# An antibody Fv against the POTRA domain of FtsQ

The target was the POTRA domain of cell division protein FtsQ from Cereibacter sphaeroides: FMVTLLSVDGASPELSDRIRATLALKLPLSSFDIDLTAARARIESIDAVAQAEVRVRSGGLLEVRVTER

The starting Fv, with its heavy chain (HC) and light chain (LC) each numbered sequentially: VH: EVQLVQSGAEVKKPGASVKVSCKASGYTFTSSIMHWVRQAPGQGLEWIGGILPKRGVPVYRRKFQGRVTMTADTSTSTVYMELSSLRSEDTAVYYCAREPDGVYYDVWGQGTLVTVSS VL: DVQVTQSPSSLSASVGDRVTITCRSSQSESELSGIDLLSWYLHKPGKAPQLLIYEASKRASGVPDRFSGSGSGTDFTLTISSLQPEDFATYYCMQIYGSMGTFGQGTKVEIK

In silico complex, binder last:
Amino acid sequence: FMVTLLSVDGASPELSDRIRATLALKLPLSSFDIDLTAARARIESIDAVAQAEVRVRSGGLLEVRVTER
Amino acid sequence: EVQLVQSGAEVKKPGASVKVSCKASGYTFTSSIMHWVRQAPGQGLEWIGGILPKRGVPVYRRKFQGRVTMTADTSTSTVYMELSSLRSEDTAVYYCAREPDGVYYDVWGQGTLVTVSS
Amino acid sequence: DVQVTQSPSSLSASVGDRVTITCRSSQSESELSGIDLLSWYLHKPGKAPQLLIYEASKRASGVPDRFSGSGSGTDFTLTISSLQPEDFATYYCMQIYGSMGTFGQGTKVEIK
């Protein structure tokens, strides 16, 4: 099934833009082609991010939730 | 000052393995992704893979999948790249490169020459 | 996989010339960020590569303003407005997609 949407929660607008850039993905993308472990690790490499959760949700959503440092 | 210092040159025979190190200093080691890039004689730059040190998560170019292993040691701020089953076409200068909080490679190691000859 | 192609493969130019190098990628700009994740590097024999341009058009710290980047989507250009003797090098564009970087094949710039 295809992922067509991205949400970023827990981040300021500026951090959210950085997270989107850091993912470096183009949607739509097959859910089987998304490496969630690598995506989480890339987002957590951002200094402003304390931790991140990345998952695929129903309706083709890539959901990113972060805690700011 | 951010620095990446790599281990010295290696000479290997076909079929052997090589492990190259890249020691980082001057920044928070776990806050950046480390990449490995090589250049064979007469060729361009070729991305091999990268590792996210905070979680020890590697990503490899498909061409190298199964022959390359990247690891990170947070206690020494050092990344390693091991390439196995070496062939003559693996002769190259190997670079480590940092991807900071942006999406580009801003600091590079000095390079490590690996020579594979019979 | 992303494919990145540079043009030309090599060129010769005189000091003071305007030099243009193009880069085309098989993967278009990501809608996720609206930012072109295309960077340019200078590489001289015996030295590590050096970042020149990031995000298609932003000059890295310490890079002379004769270097500029432009383009979007799949087509990008590096311009050297007035070539200097120290600009003899091979230039590479690189695109990151996912966690993977892909370099163009390089453009060798020779000074006449």

All structures, and every verdict on whether binding rose, fell or held, were computed rather than measured.

## The heavy chain and the helix bearing FtsQ Arg42

HC E99W replaced a CDR-H3 glutamate that formed a salt bridge with FtsQ Arg42. If this mutation were made, binding would probably be severely compromised. The mutant could not be placed reliably on the target, and the starting design remained the parent sequence. Tryptophan removed the charge and added much bulk, and either could have been responsible.

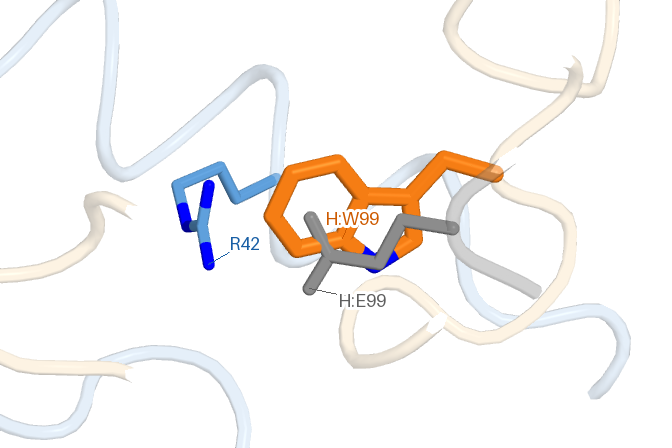
HC E99W beside FtsQ Arg42, with the old side chain in gray, the new one in orange and the target in blue. The close-ups each come from a single predicted structure, whose polar contacts are dashed; a bond that most other predictions lack is treated as absent in the text.

In CDR-H1, HC I33D changed an isoleucine that lay against FtsQ Arg42 and Ser45. Predicted binding strength was far lower than for the parent sequence, and no convincing complex emerged. An acid near an arginine can look attractive, but this position probably needed nonpolar packing, which a short, strongly hydrated aspartate could not supply.

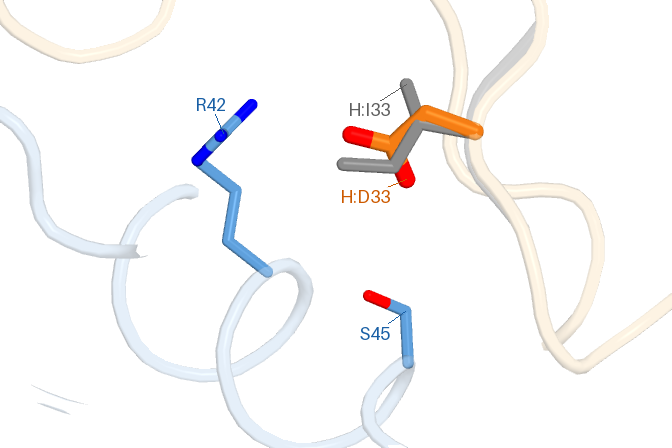
HC I33D, overlaid on the parent's pose, with FtsQ Arg42 and Ser45.

HC S31A removed the hydroxyl from a CDR-H1 serine that only grazed FtsQ Ser45. The resulting Fv was predicted to bind about as tightly as the parent sequence and was not kept. Alanine made the same glancing contact, suggesting that the hydroxyl contributed little. Elsewhere, the salt bridge from LC Glu55 to FtsQ Arg18 disappeared at no apparent cost.

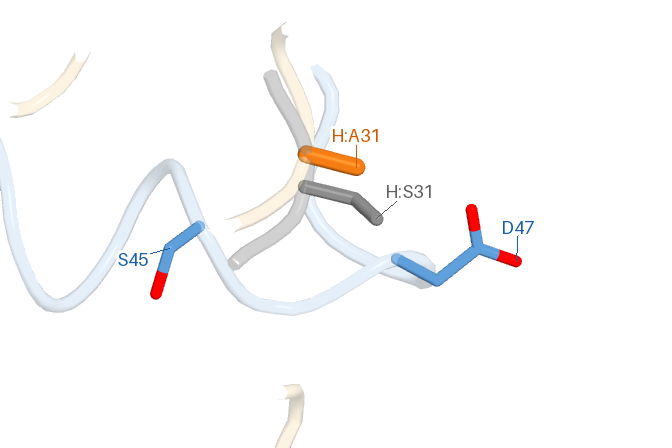
HC S31A with FtsQ Ser45 and Asp47.

## The CDR3 loops

LC S99R put arginine in place of a CDR-L3 serine in light contact with FtsQ Ala38 and Arg42. As modelled, the mutant engaged the target far less strongly than the parent sequence did. Its placement was uncertain, but a long cationic side chain would plausibly have been both crowded and repelled beside FtsQ Arg42.

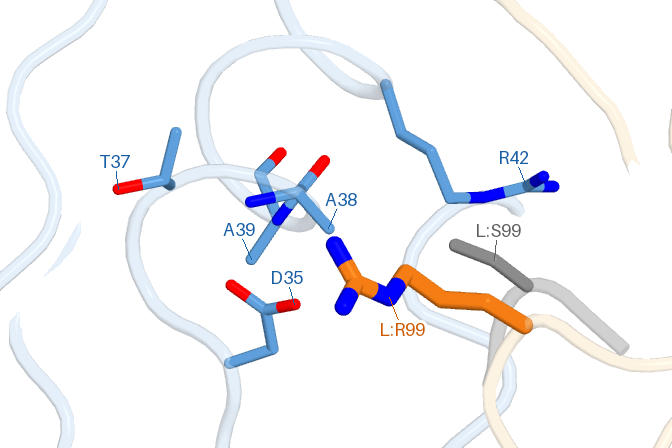
LC S99R, overlaid on the parent's pose, with FtsQ Asp35, Thr37, Ala38, Ala39 and Arg42.

HC D101R reversed the charge of a CDR-H3 aspartate that rested against FtsQ Ile46. With this mutation, the Fv was expected to bind much less tightly, and it had no well-defined binding mode. FtsQ Arg18 lay nearby, so repulsion was a reasonable explanation, although the extra length may also have mattered.

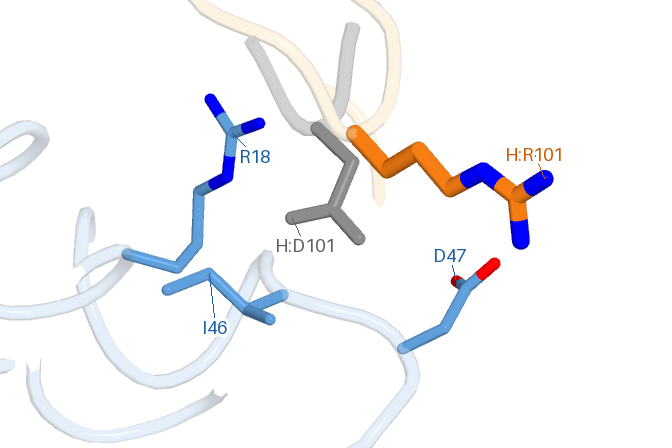
HC D101R with FtsQ Arg18, Ile46 and Asp47.

LC I96Y enlarged a CDR-L3 isoleucine that just reached FtsQ Ala24 and Arg42. Were it made, binding would be expected to suffer badly. No dependable complex was obtained. Sparse contact need not mean spare room, and the rigid ring may have disturbed either the interface or the loop's own packing.

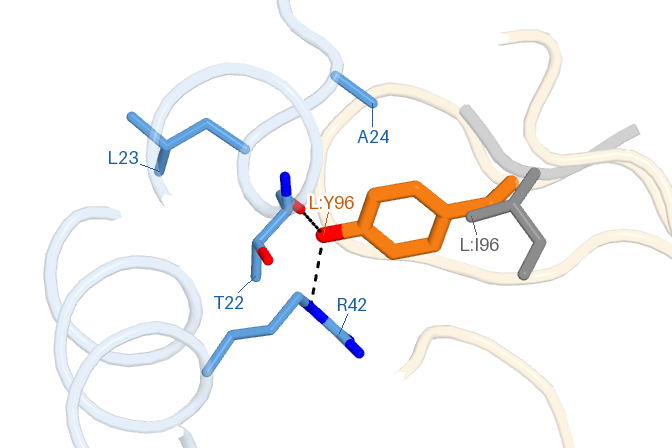
LC I96Y with FtsQ Thr22, Leu23, Ala24 and Arg42.

LC S99D introduced an acid at the serine that brushed FtsQ Ala38 and Arg42. Computed binding strength fell far below that of the parent sequence, again without a credible pose. Since both charges had failed here, repulsion alone could not explain the pattern. More likely, the site required a small, neutral residue, or the serine helped to shape the loop.

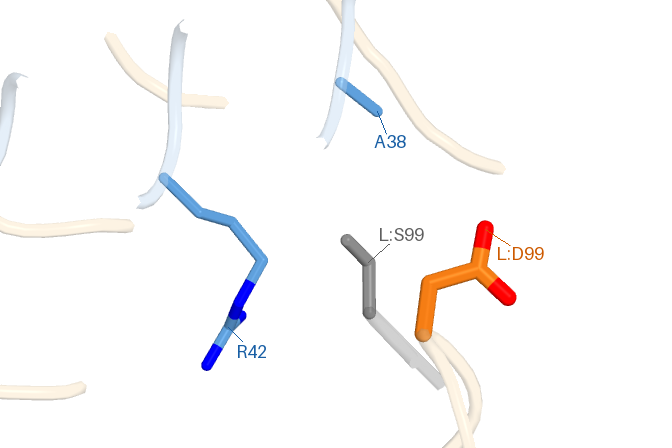
LC S99D, overlaid on the parent's pose, with FtsQ Ala38 and Arg42.

## CDR-L1 and CDR-H2 against the helices

LC S33L replaced a CDR-L1 serine nestled against FtsQ Arg20 and Ala21. This gave a predicted binder far looser than the parent sequence, with no clear orientation on the target. The loop approached the helix closely here, and leucine probably did not fit where serine had.

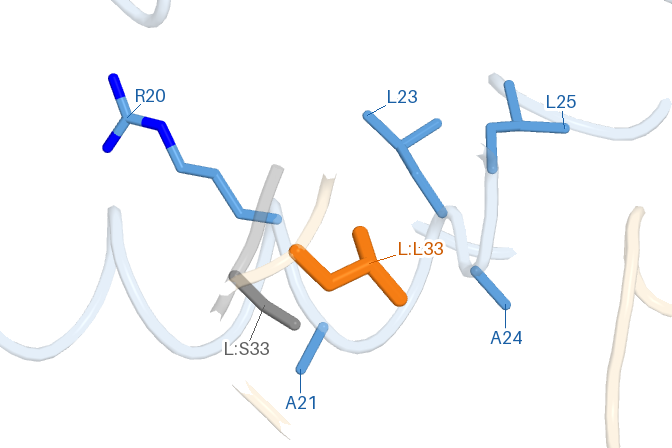
LC S33L, overlaid on the parent's pose, with FtsQ Arg20, Ala21, Leu23, Ala24 and Leu25.

HC L52F changed a CDR-H2 leucine that sat on FtsQ Ala41. The mutant was predicted to engage the target more strongly than the parent sequence did, and it became the new parent. Phenylalanine kept the contact with Ala41 and extended to FtsQ Glu44 and Ser45, while HC Asp101 gained a salt bridge to FtsQ Arg18. An alanine leaves a shallow patch on a helix, which the broad ring probably covered better.

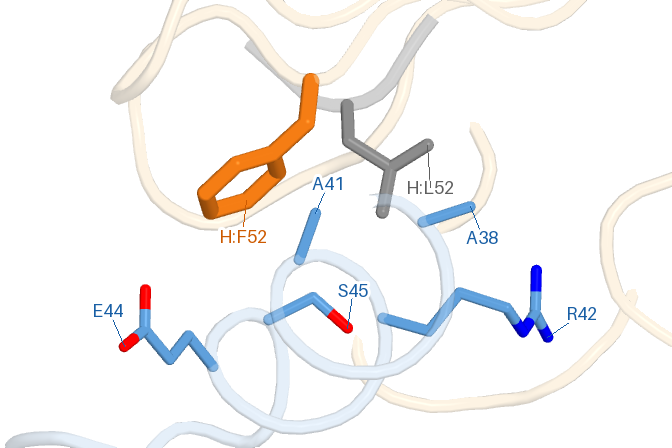
HC L52F with FtsQ Ala38, Ala41, Arg42, Glu44 and Ser45.

## The light chain and the FtsQ loop from Ala24 to Leu27

On this background, LC Y97L replaced a CDR-L3 tyrosine that lay across FtsQ Leu25 and Lys26. With leucine there, the Fv was expected to bind less tightly. The new residue reached only Leu25. The contacts of LC Glu29 with FtsQ Ala24 and LC Glu31 with FtsQ Lys26 were also lost, as was a backbone hydrogen bond between HC Asp101 and FtsQ Arg18. Tyrosine may have helped to seat the whole target loop.

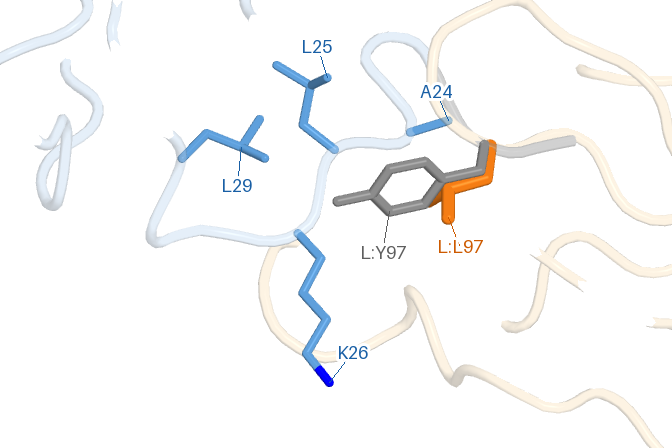
LC Y97L with FtsQ Ala24, Leu25, Lys26 and Leu29.

LC I96L moved the branch point of the isoleucine that skimmed FtsQ Ala24 and Arg42. If it were made, predicted binding would be essentially untouched, so isoleucine stayed. Leucine made the same faint contacts. HC Phe52 traded FtsQ Glu44 and Ser45 for Arg42, and HC Asp101 lost its backbone hydrogen bond to FtsQ Arg18. Set beside LC I96Y, this suggested that size and aliphatic character mattered more than exact shape.

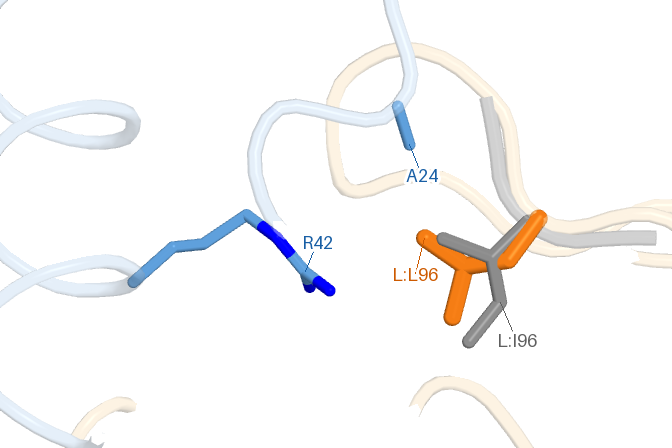
LC I96L with FtsQ Ala24 and Arg42.

LC L37S shortened a CDR-L1 leucine that leaned on FtsQ Ala24. Modelled binding strength seemed level with the parent sequence, and the mutation was not carried forward. Serine made no consistent target contact, and the backbone hydrogen bond between HC Asp101 and FtsQ Arg18 was again absent. However, LC Ile35 now met FtsQ Ala21, which may have compensated.

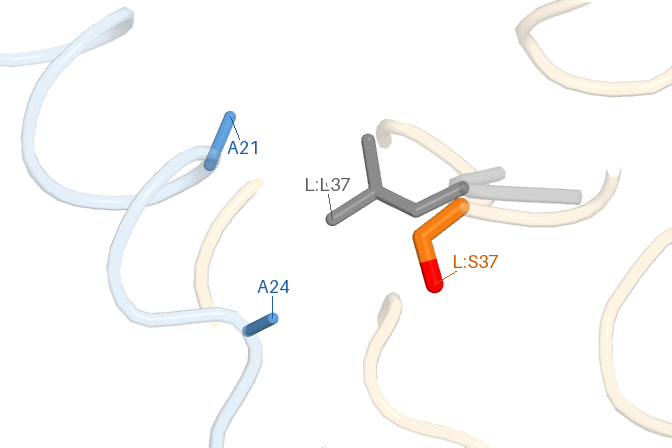
LC L37S with FtsQ Ala21 and Ala24.

LC Y97E substituted an acid for the tyrosine spanning FtsQ Leu25 and Lys26. The resulting Fv was computed to be a looser binder than the parent sequence. Glutamate formed no salt bridge with Lys26 and merely grazed FtsQ Ala24, and the same contacts elsewhere were lost as with LC Y97L. A complementary charge was apparently no substitute for the tyrosine's fit.

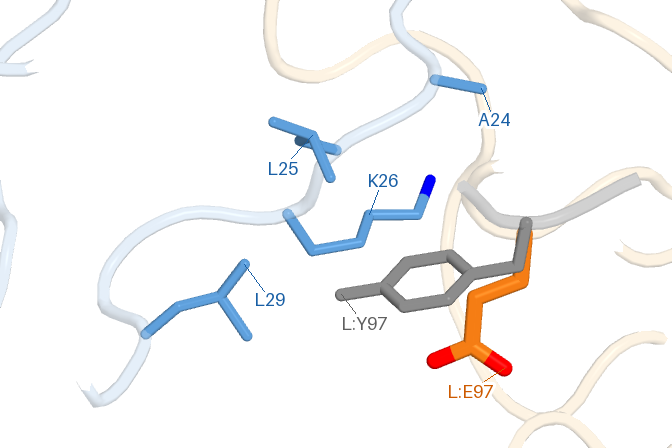
LC Y97E with FtsQ Ala24, Leu25, Lys26 and Leu29.

LC E29N exchanged a CDR-L1 glutamate lying against FtsQ Ala24 for a shorter, neutral amide. In the prediction, this mutant held the target more strongly than the parent sequence did, and the mutation was kept alongside HC L52F. Asparagine only brushed FtsQ Ala24 and Leu25, so the contacts did not explain the gain. Removing a charge from beside a nonpolar surface may have lowered the cost of shedding water.

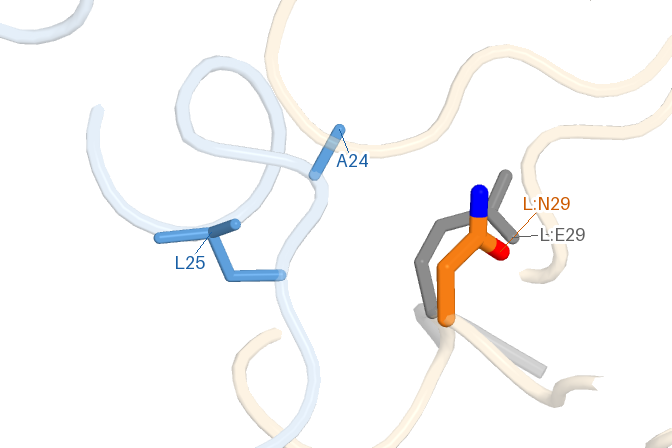
LC E29N with FtsQ Ala24 and Leu25.

LC S33G removed the serine side chain that fitted against FtsQ Arg20 and Ala21. With glycine there, the Fv was expected to bind far less tightly, and no trustworthy pose was found. Glycine would give up packing and make the loop more flexible. As leucine had also failed, the site seemed closely matched to serine's size or to its hydroxyl.

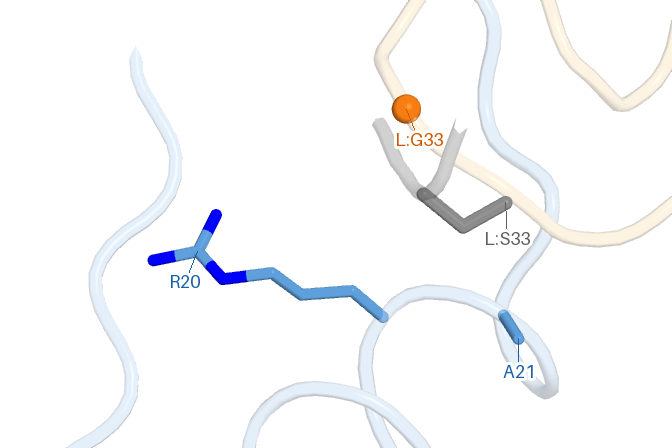
LC S33G with FtsQ Arg20 and Ala21.

LC Y97F took the hydroxyl from the tyrosine, which in the current parent covered FtsQ Leu25 and Lys26 and hydrogen-bonded to the Lys26 backbone. If this mutation were made, binding would probably be compromised. Phenylalanine stayed against Lys26 but lost Leu25 and the hydrogen bond, and LC Leu32 lost contact with FtsQ Leu23. The ring alone thus seemed insufficient. The hydroxyl, which leucine and glutamate also lacked, probably helped to position it.

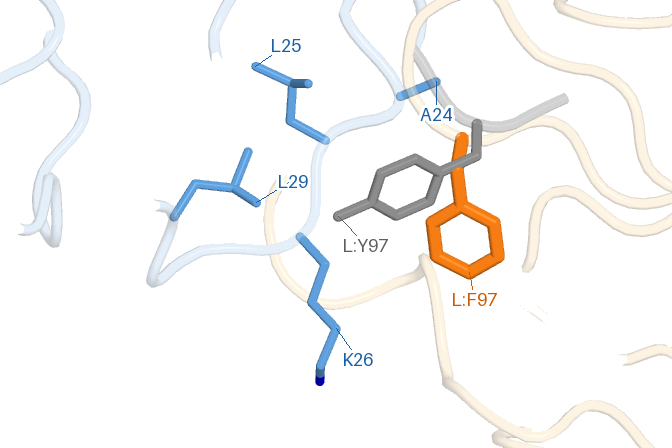
LC Y97F with FtsQ Ala24, Leu25, Lys26 and Leu29.

LC E31Y replaced a CDR-L1 glutamate that by then made only marginal contact with FtsQ Lys26 and Leu27. Predicted binding strength was higher than for the parent sequence, and the mutation was retained. Tyrosine packed against both residues, and LC Gln27 also came to rest on FtsQ Lys26. The ring probably suited the leucine and the aliphatic stem of the lysine better than a carboxylate had.

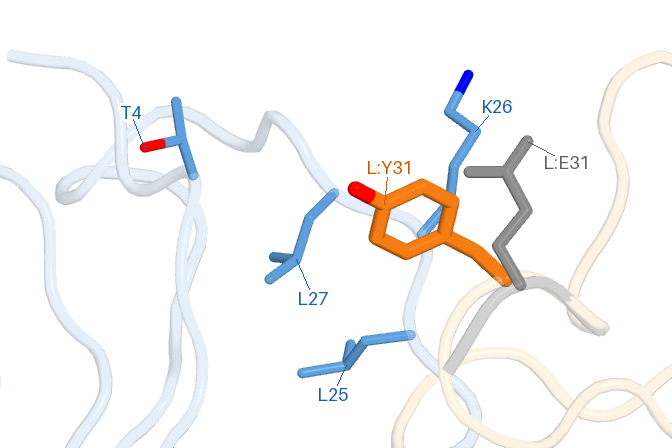
LC E31Y with FtsQ Thr4, Leu25, Lys26 and Leu27.

## The whole interface

The best design carried HC L52F + LC E29N + LC E31Y: VH: EVQLVQSGAEVKKPGASVKVSCKASGYTFTSSIMHWVRQAPGQGLEWIGGIFPKRGVPVYRRKFQGRVTMTADTSTSTVYMELSSLRSEDTAVYYCAREPDGVYYDVWGQGTLVTVSS VL: DVQVTQSPSSLSASVGDRVTITCRSSQSNSYLSGIDLLSWYLHKPGKAPQLLIYEASKRASGVPDRFSGSGSGTDFTLTISSLQPEDFATYYCMQIYGSMGTFGQGTKVEIK

It was predicted to bind far better than the starting Fv, although confidence in its modelled interface was only moderate.

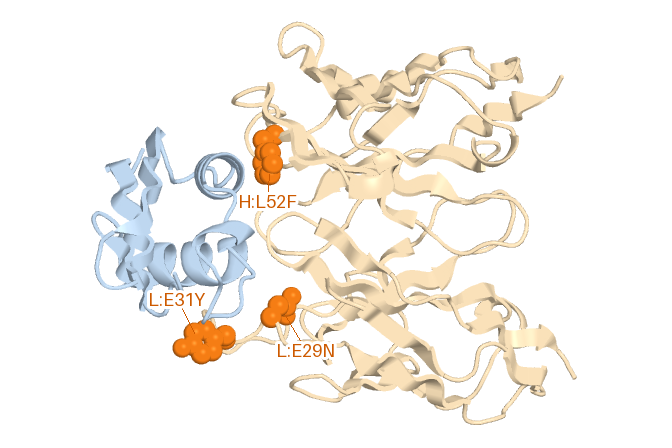
The final complex, with FtsQ in pale blue, the Fv in pale orange and the side chains that differ from the start as orange spheres.

On the helix bearing FtsQ Arg42, the predictions favored an acid at HC 99 to pair with that arginine, nonpolar packing at HC 33, and an aromatic ring at HC 52, which finally lay over FtsQ Ala41 and Arg42. At HC 101, near FtsQ Arg18 and Ile46, they strongly preferred aspartate to arginine.

Along the FtsQ loop from Ala24 to Leu27, they favored packing over charge, with tyrosine at LC 31, tyrosine complete with its hydroxyl at LC 97, and neutral asparagine at LC 29. Nearby, they preferred serine at LC 33 and LC 99 and a medium aliphatic residue at LC 96, whereas HC 31 and LC 37 each tolerated a smaller side chain. The broad packing of LC Leu32, the backbone hydrogen bonds of LC Gly98 and the salt bridge from HC Arg55 to FtsQ Glu44 also featured in the final model, but those residues were never mutated.

The predictions argued against adding positive charge near the target's arginines, placing bulky residues at LC 33, LC 96 or LC 99, trimming LC 33 to glycine, and trading a packing residue for an acid simply because a basic target residue lay close by.